# A minibinder against a probable inosine/xanthosine triphosphatase

The target was a probable inosine/xanthosine triphosphatase from bacteria. Its site comprised two helical stretches and their adjoining loops, mixing hydrophobic and charged side chains.

Target sequence: MKKLIFSVGTRNQIKIKAVSSIVKEYWPKAEVVSVEISSRASTQPKTNKETKNGAITRAKKSLEQHKEADYGVGLESGIEFREDGLWTFGWVAIINRNGIMGLAKTIEFRLPDKMADLIRGGVEQGQADAIVFKRSDRGEKEGTVGLLTKGKVKRAEAFSQAVIFALVPFLNSKYYD

Starting 79-residue minibinder: MLRGLLQRMVDLLFKYLFSDDPEDRREFLEEAEEIVKEMKQELKTTNDSKEEKEQMLRILKLIEEIIEEWEEELEEEEQ

Here is the predicted structure of the unmutated complex.
């Protein structure tokens, strides 16, 4: 039986774990590999559209860079200024070699106004996070989600749910093209 | 320029977070306060729009509140 191979376009261990745990629930023998995707910008995307396109690009490039992979997976965190404040979310894109794509967004929520003010002024988000929450780890362990939910939703769990929904077209191919 | 001064001030606050030495921490906050004063002076002469000035003033007020809070915590830790 051929083993499904998922290529994930990140070296971030939390994002890799989110993908691995979910795909192995559906395909216990699936292999998950990661590839580093070079990016022109190292900063977080600042619109919903940019975040979505970033996830799609990572998915496509990860599939391209690993010729034996059956799926490419891209995960991207982003923010967006709206009329009522600064919002945060993530996108997951999964693509197969036939070009069929599953897309899903994490639940989104509003960030504190203090972070919005600093970021609007040009402060890098990781620094803004660290200063507002007085954290020396730059928020990389549990992320802003874990901190602000008092541990009720961890960063990996937020992405895992989006991975499940991005898999929907592949789990239900008879209903999707 | 104001964005350059803002970044320098934020870098000092970041150094505060990564330092365990109370004297270094105090110096970082004092330097950050001096930059806030400099930024306020530059705002008086800038050609920025009303909205840009109001945005920067909100940022400076936030930074002052943070510095004050961290100074109070630093003083309490030294007692």

The structures and binding changes described here were computed, not measured in the lab.

The binder engaged the site with helices 1 and 3, covering the target's Leu118, Val123 and Ile131 and making polar contacts with Gln127 and Lys134. Each mutant was compared with the parent sequence, meaning the best design up to that point. All replacements were in the binder.

## Helix 1 and helix 3 across the site

The binder bearing p.Phe14Tyr + p.Glu73Asn was predicted to perform like the parent sequence. In helix 1, Tyr14 rested on the target's Gln127 and Ala130 as phenylalanine had. In helix 3, neutral Asn73 gave up the salt bridge to target Lys134, suggesting that this charge pair was dispensable here.

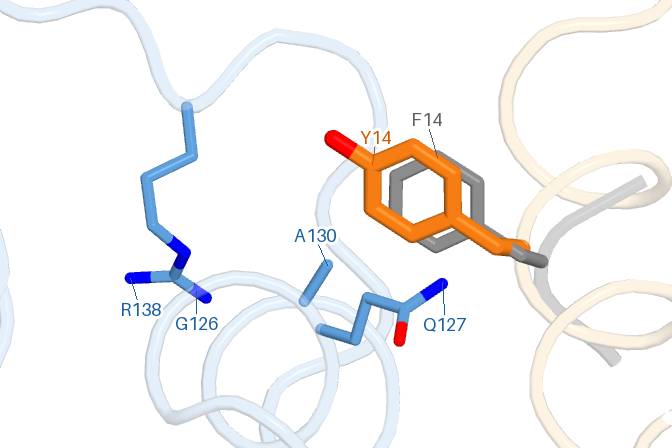
Position 14 in p.Phe14Tyr, with the old side chain gray, the new one orange, and target Gly126, Gln127, Ala130 and Arg138 blue. Only one of the repeated predictions is pictured each time, with dashes for its possible hydrogen bonds; some don't hold up in repeat predictions, and the text doesn't count them.

Following p.Ile59Lys + p.Glu73Leu, the target was expected to be bound far worse. Ile59 of helix 3 had lain against target Asp117, and Glu73 had paired with Lys134. The mutant could not be placed reliably, so contacts offered no explanation, and neither replacement could be singled out.

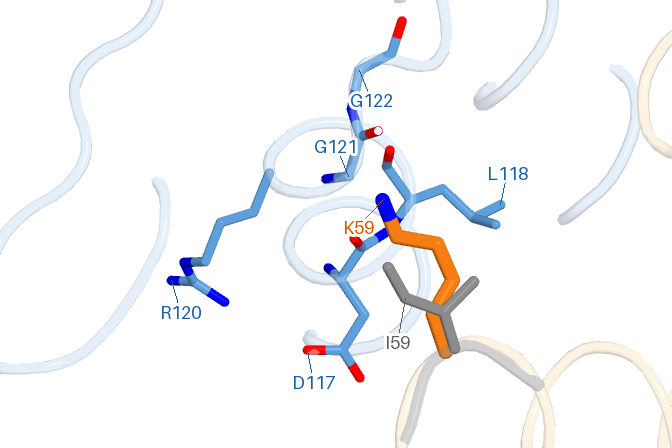
p.Ile59Lys overlaid on the parent's pose, beside target Asp117, Leu118, Arg120 and Gly121.

The p.Phe18Tyr + p.Glu73Lys mutant looked like a worse binder in the prediction. Position 18 remained marginal, grazing target Asp137 instead of Ser136 and Arg138. Lys73 lost the bridge to target Lys134, plausibly being repelled by it. The binder's Glu69 took over that pairing, but its Trp70 left target Ile131.

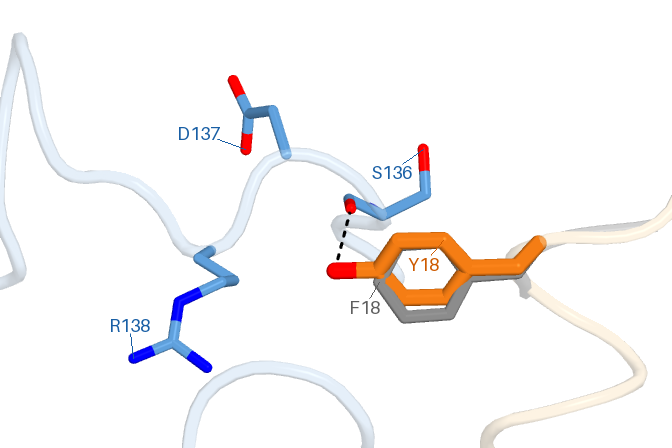
p.Phe18Tyr beside target Ser136, Asp137 and Arg138.

The modelled interaction of p.Leu6Phe + p.Phe14Val kept roughly the parent's strength. In helix 1, the larger Phe6 added target Gly122 to its contacts with Gly121 and Val123, while Val14 kept Gln127 and traded Ala130 for Ile131. The binder's Gln7 and Gln55 lost hydrogen bonds and its Glu69 gained a salt bridge, so gains and losses may have cancelled.

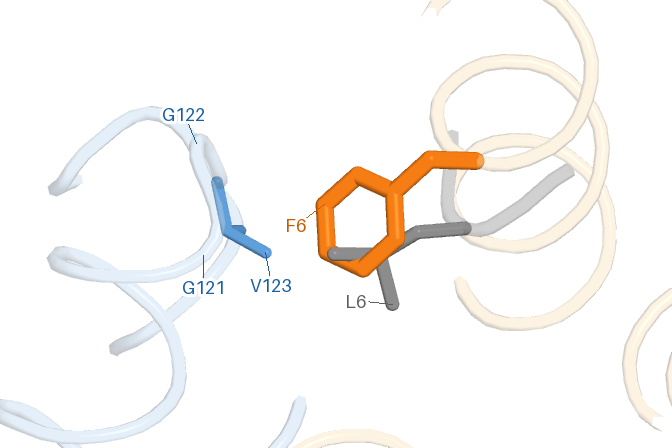
p.Leu6Phe beside target Gly121, Gly122 and Val123.

For p.Leu62Glu + p.Ile63Trp, the forecast was much weaker binding. In helix 3, Leu62 had covered target Lys114 and Leu118, which Ile63 only brushed. A new charge and a bulky ring together may have disturbed this patch, but no dependable pose emerged to show it.

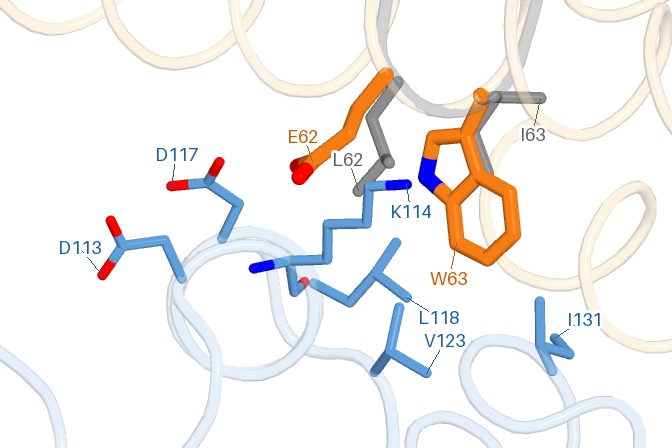
p.Leu62Glu + p.Ile63Trp overlaid on the parent's pose, near target Lys114, Asp117, Leu118 and Ile131.

The binder bearing p.Arg3Thr + p.Ile59Asp was predicted to match the parent sequence. Short Thr3, early in helix 1, lost arginine's hydrogen bond to the backbone of target Gly121. Asp59 kept the Asp117 contact and added packing and a backbone hydrogen bond at Leu118, perhaps compensating.

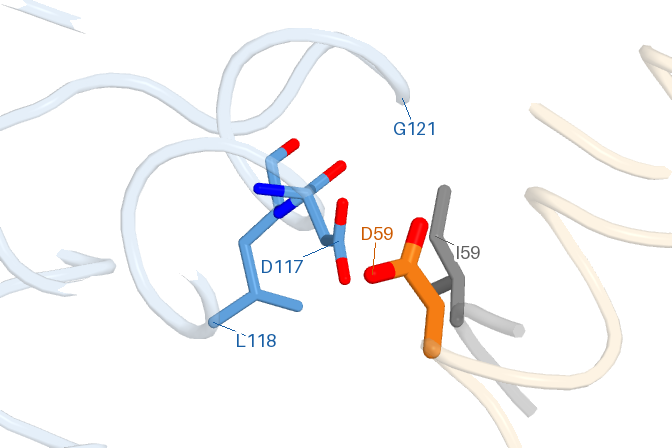
p.Ile59Asp beside target Asp117, Leu118 and Gly121.

## The Lys134 loop and the helix 3 face

Following p.Leu17Val + p.Phe18Asn, the target was expected to be bound better, and this mutant became the parent sequence. Val17 kept target Ala130 and Lys134, released Ile131 and gained Arg135 and Ser136. Asn18 settled against Ser136, which phenylalanine had hardly reached. Smaller side chains may have let this part of helix 1 approach the loop, though their separate contributions were unknown.

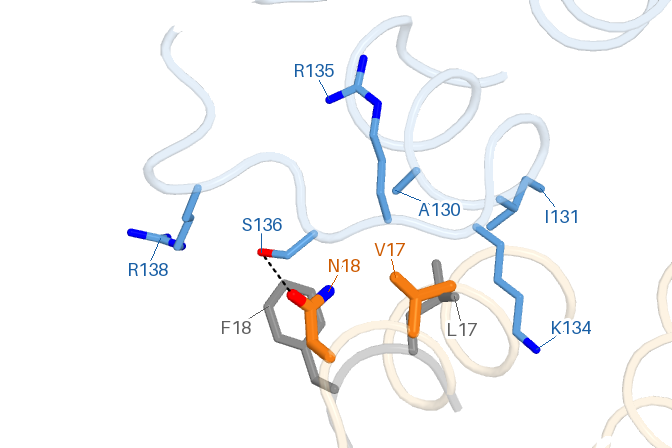
p.Leu17Val + p.Phe18Asn beside target Ala130, Ile131, Lys134, Arg135, Ser136 and Arg138.

In the model, p.Leu62Phe + p.Glu73His looked like a worse binder than this new parent. Phe62 stayed on target Lys114 but exchanged Leu118 for Val132, and His73 reduced the Lys134 salt bridge to a hydrogen bond. Either the shifted packing or the lost charge could have contributed.

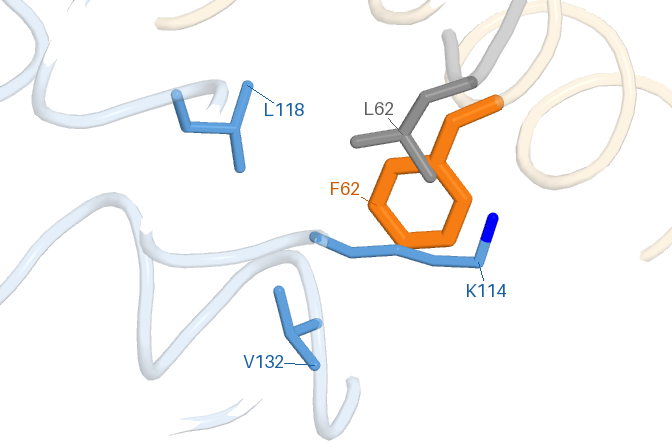
p.Leu62Phe beside target Lys114, Leu118 and Val132.

The computed interaction of p.Arg3Tyr + p.Glu73Lys lost strength against the parent sequence. Tyr3 leaned on target Gly122, where Arg3 now made only slight contact, while Lys73 scarcely met Lys134. Both Lys73 mutants had fared worse, consistent with charge repulsion, although each carried another replacement.

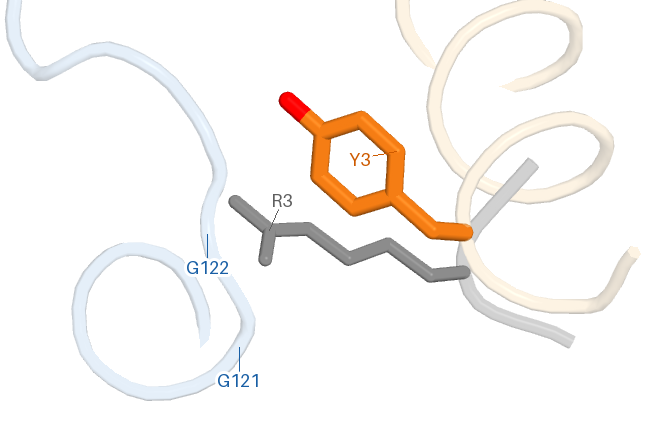
p.Arg3Tyr beside target Gly121 and Gly122.

My expectation from the model was that p.Leu6Val + p.Val17Ala + p.Asn47Thr greatly weakened binding. Leu6 had covered target Gly121 and Val123, Val17 had fitted against the Lys134 loop, and Asn47 lay in a binder loop without stable target contact. The mutant's pose was uncertain, but trimming two hydrophobic contacts at once may have removed too much surface.

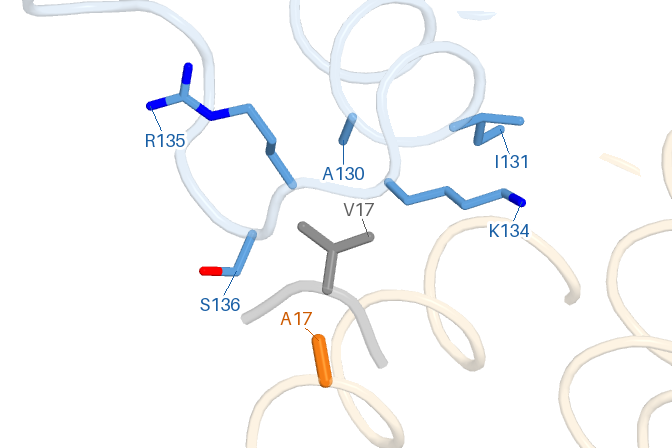
p.Val17Ala with target Ala130, Ile131, Lys134, Arg135 and Ser136.

## The Gln127 helix and its flanks

The binder bearing p.Asp11Thr + p.Phe14Lys was predicted to perform about as well as the parent sequence. Thr11 lost the hydrogen bond to target Gln127, and Lys14 only skimmed Gln127, Ala130 and Asp137, against which phenylalanine had nestled. The contacts did not explain why these losses cost so little.

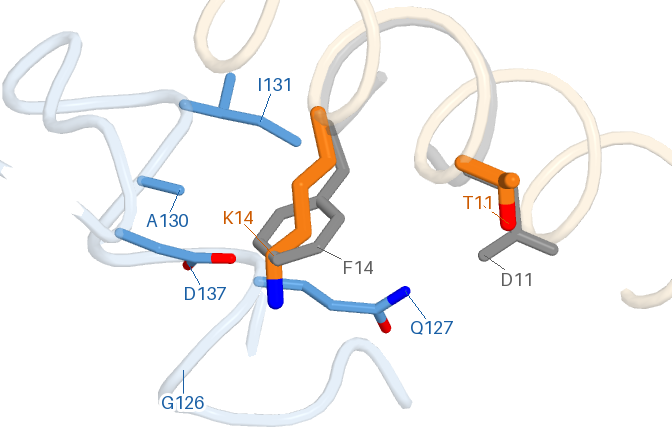
p.Asp11Thr + p.Phe14Lys near target Gln127, Ala130, Ile131 and Asp137.

Following p.Val17Ile + p.Leu62Pro, predicted binding was far worse. Ile17 kept all of valine's contacts and added target Ile131, whereas Pro62 retained Lys114 but lost Leu118. Proline lacks the backbone amide hydrogen that a helix needs, making distortion of helix 3 the likelier cause. New contacts from the binder's Ile59, Ile63 and Glu65 did not rescue the mutant.

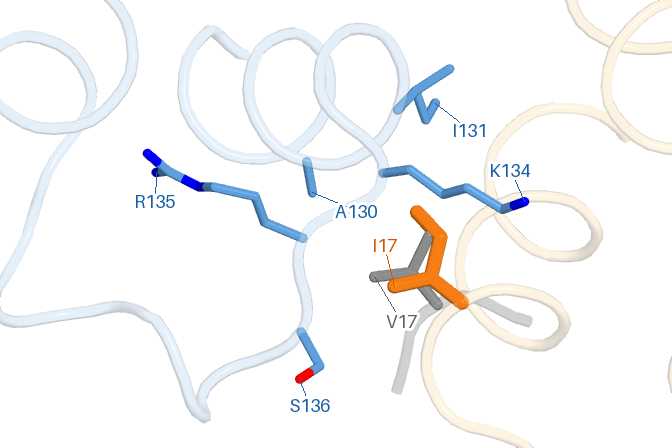
p.Val17Ile beside target Ala130, Ile131, Lys134, Arg135 and Ser136.

The p.Val10Ala + p.Phe14Tyr + p.Gln55Leu mutant looked like a better binder in the prediction and became the parent sequence. Ala10 kept target Val123 while releasing Gln127 and Ile131. Tyr14 stayed on Gln127 and Ala130 and hydrogen-bonded to Asp137, a partner well suited to its hydroxyl. In helix 3, Leu55 exchanged a backbone hydrogen bond at Arg120 for packing across both Asp117 and Arg120, and the binder's Arg3 now bonded to that backbone.

Tyr14 had earlier accompanied an unchanged outcome, without the Asp137 bond. Its value may therefore have depended on its neighbors, and no single replacement could take the credit.

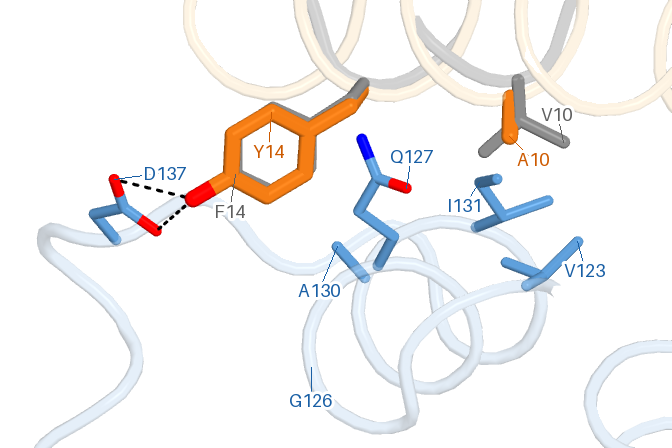
p.Val10Ala + p.Phe14Tyr near target Val123, Gln127, Ala130, Ile131 and Asp137.

The modelled interaction of p.Asp11Thr + p.Trp70Phe was about as strong as the parent's. This time Thr11 preserved the hydrogen bond to target Gln127. In helix 3, the smaller Phe70 kept target Lys134 but left Ile131. The binder's Ile66 moved onto Ile131 and its Glu69 replaced Glu73 in the salt bridge, so nearby residues apparently covered the losses.

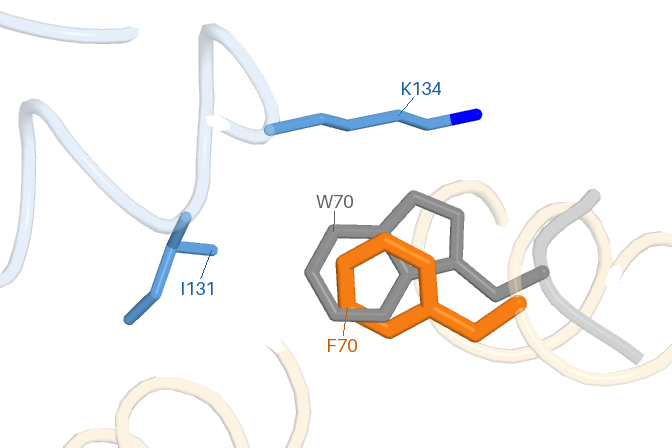
p.Trp70Phe beside target Ile131 and Lys134.

For p.Gln7Glu + p.Tyr16Phe + p.Leu62Glu, the forecast was essentially unchanged binding. Glu7 lost the hydrogen bond to target Gln127, and position 16 remained at the fringe of Lys134. Glu62 kept target Lys114 but left Leu118 for the like-charged Asp117. This tolerance cast suspicion on Trp63 in the earlier Glu62 mutant, although the parents differed.

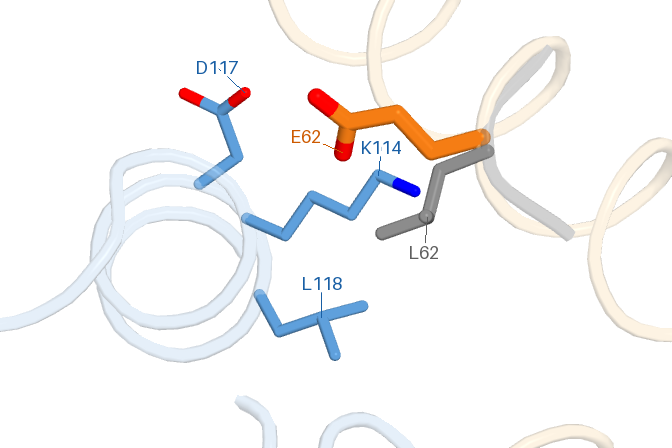
p.Leu62Glu beside target Lys114, Asp117 and Leu118.

The binder bearing p.Asp11Leu + p.Glu65Asp was predicted to perform like the parent sequence. Leu11 could not hydrogen-bond to target Gln127, and the binder's Gln7 lost its bond there too. Position 65 in helix 3 made no lasting contact with either side chain. The Gln127 hydrogen bonds thus seemed to contribute little.

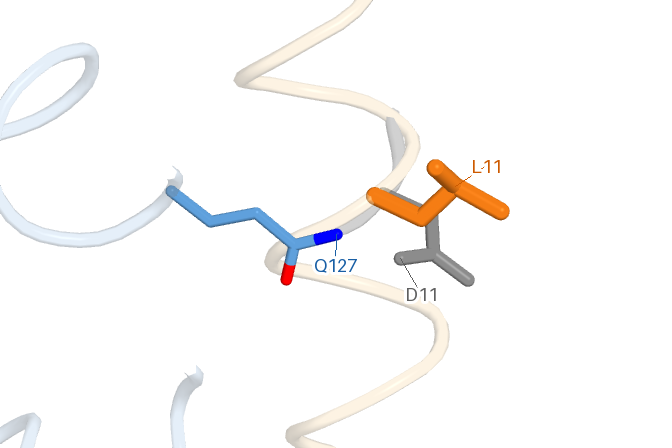
p.Asp11Leu beside target Gln127.

## The interface as a whole

The best design carried p.Val10Ala + p.Phe14Tyr + p.Leu17Val + p.Phe18Asn + p.Gln55Leu. It had a confidently modelled interface and was predicted to bind far better than the starting binder.

Final sequence: MLRGLLQRMADLLYKYVNSDDPEDRREFLEEAEEIVKEMKQELKTTNDSKEEKELMLRILKLIEEIIEEWEEELEEEEQ

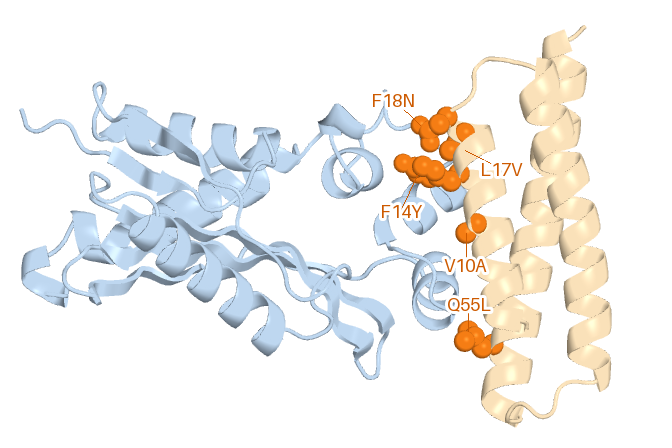
The final complex, with the target pale blue, the binder pale orange and side chains that differ from the start as orange spheres.

The predictions favored compact side chains facing the target's Lys134–Arg138 loop, namely hydrophobic Val17 and polar Asn18, with the binder's Asp20 pairing with Arg138. Along helix 1, they favored a small residue at position 10 together with Tyr14 reaching target Asp137. Leu6 and Leu13 covered target Val123 and Ile131, while positions 7 and 11 tolerated losing their hydrogen bonds.

On helix 3, the favored design spread Leu55, Ile59 and Leu62 over the target's Lys114–Arg120 stretch, though acidic residues at 59 or 62 were sometimes tolerated. Target Lys134 was best met by an aromatic residue at 70 and an acidic or neutral amide side chain at 73.

The predictions argued against lysine at 73, proline at 62, and shrinking positions 6 and 17 together, and they raised doubts about lysine at 59 and tryptophan at 63. Because every mutant combined replacements, these preferences remained inferences.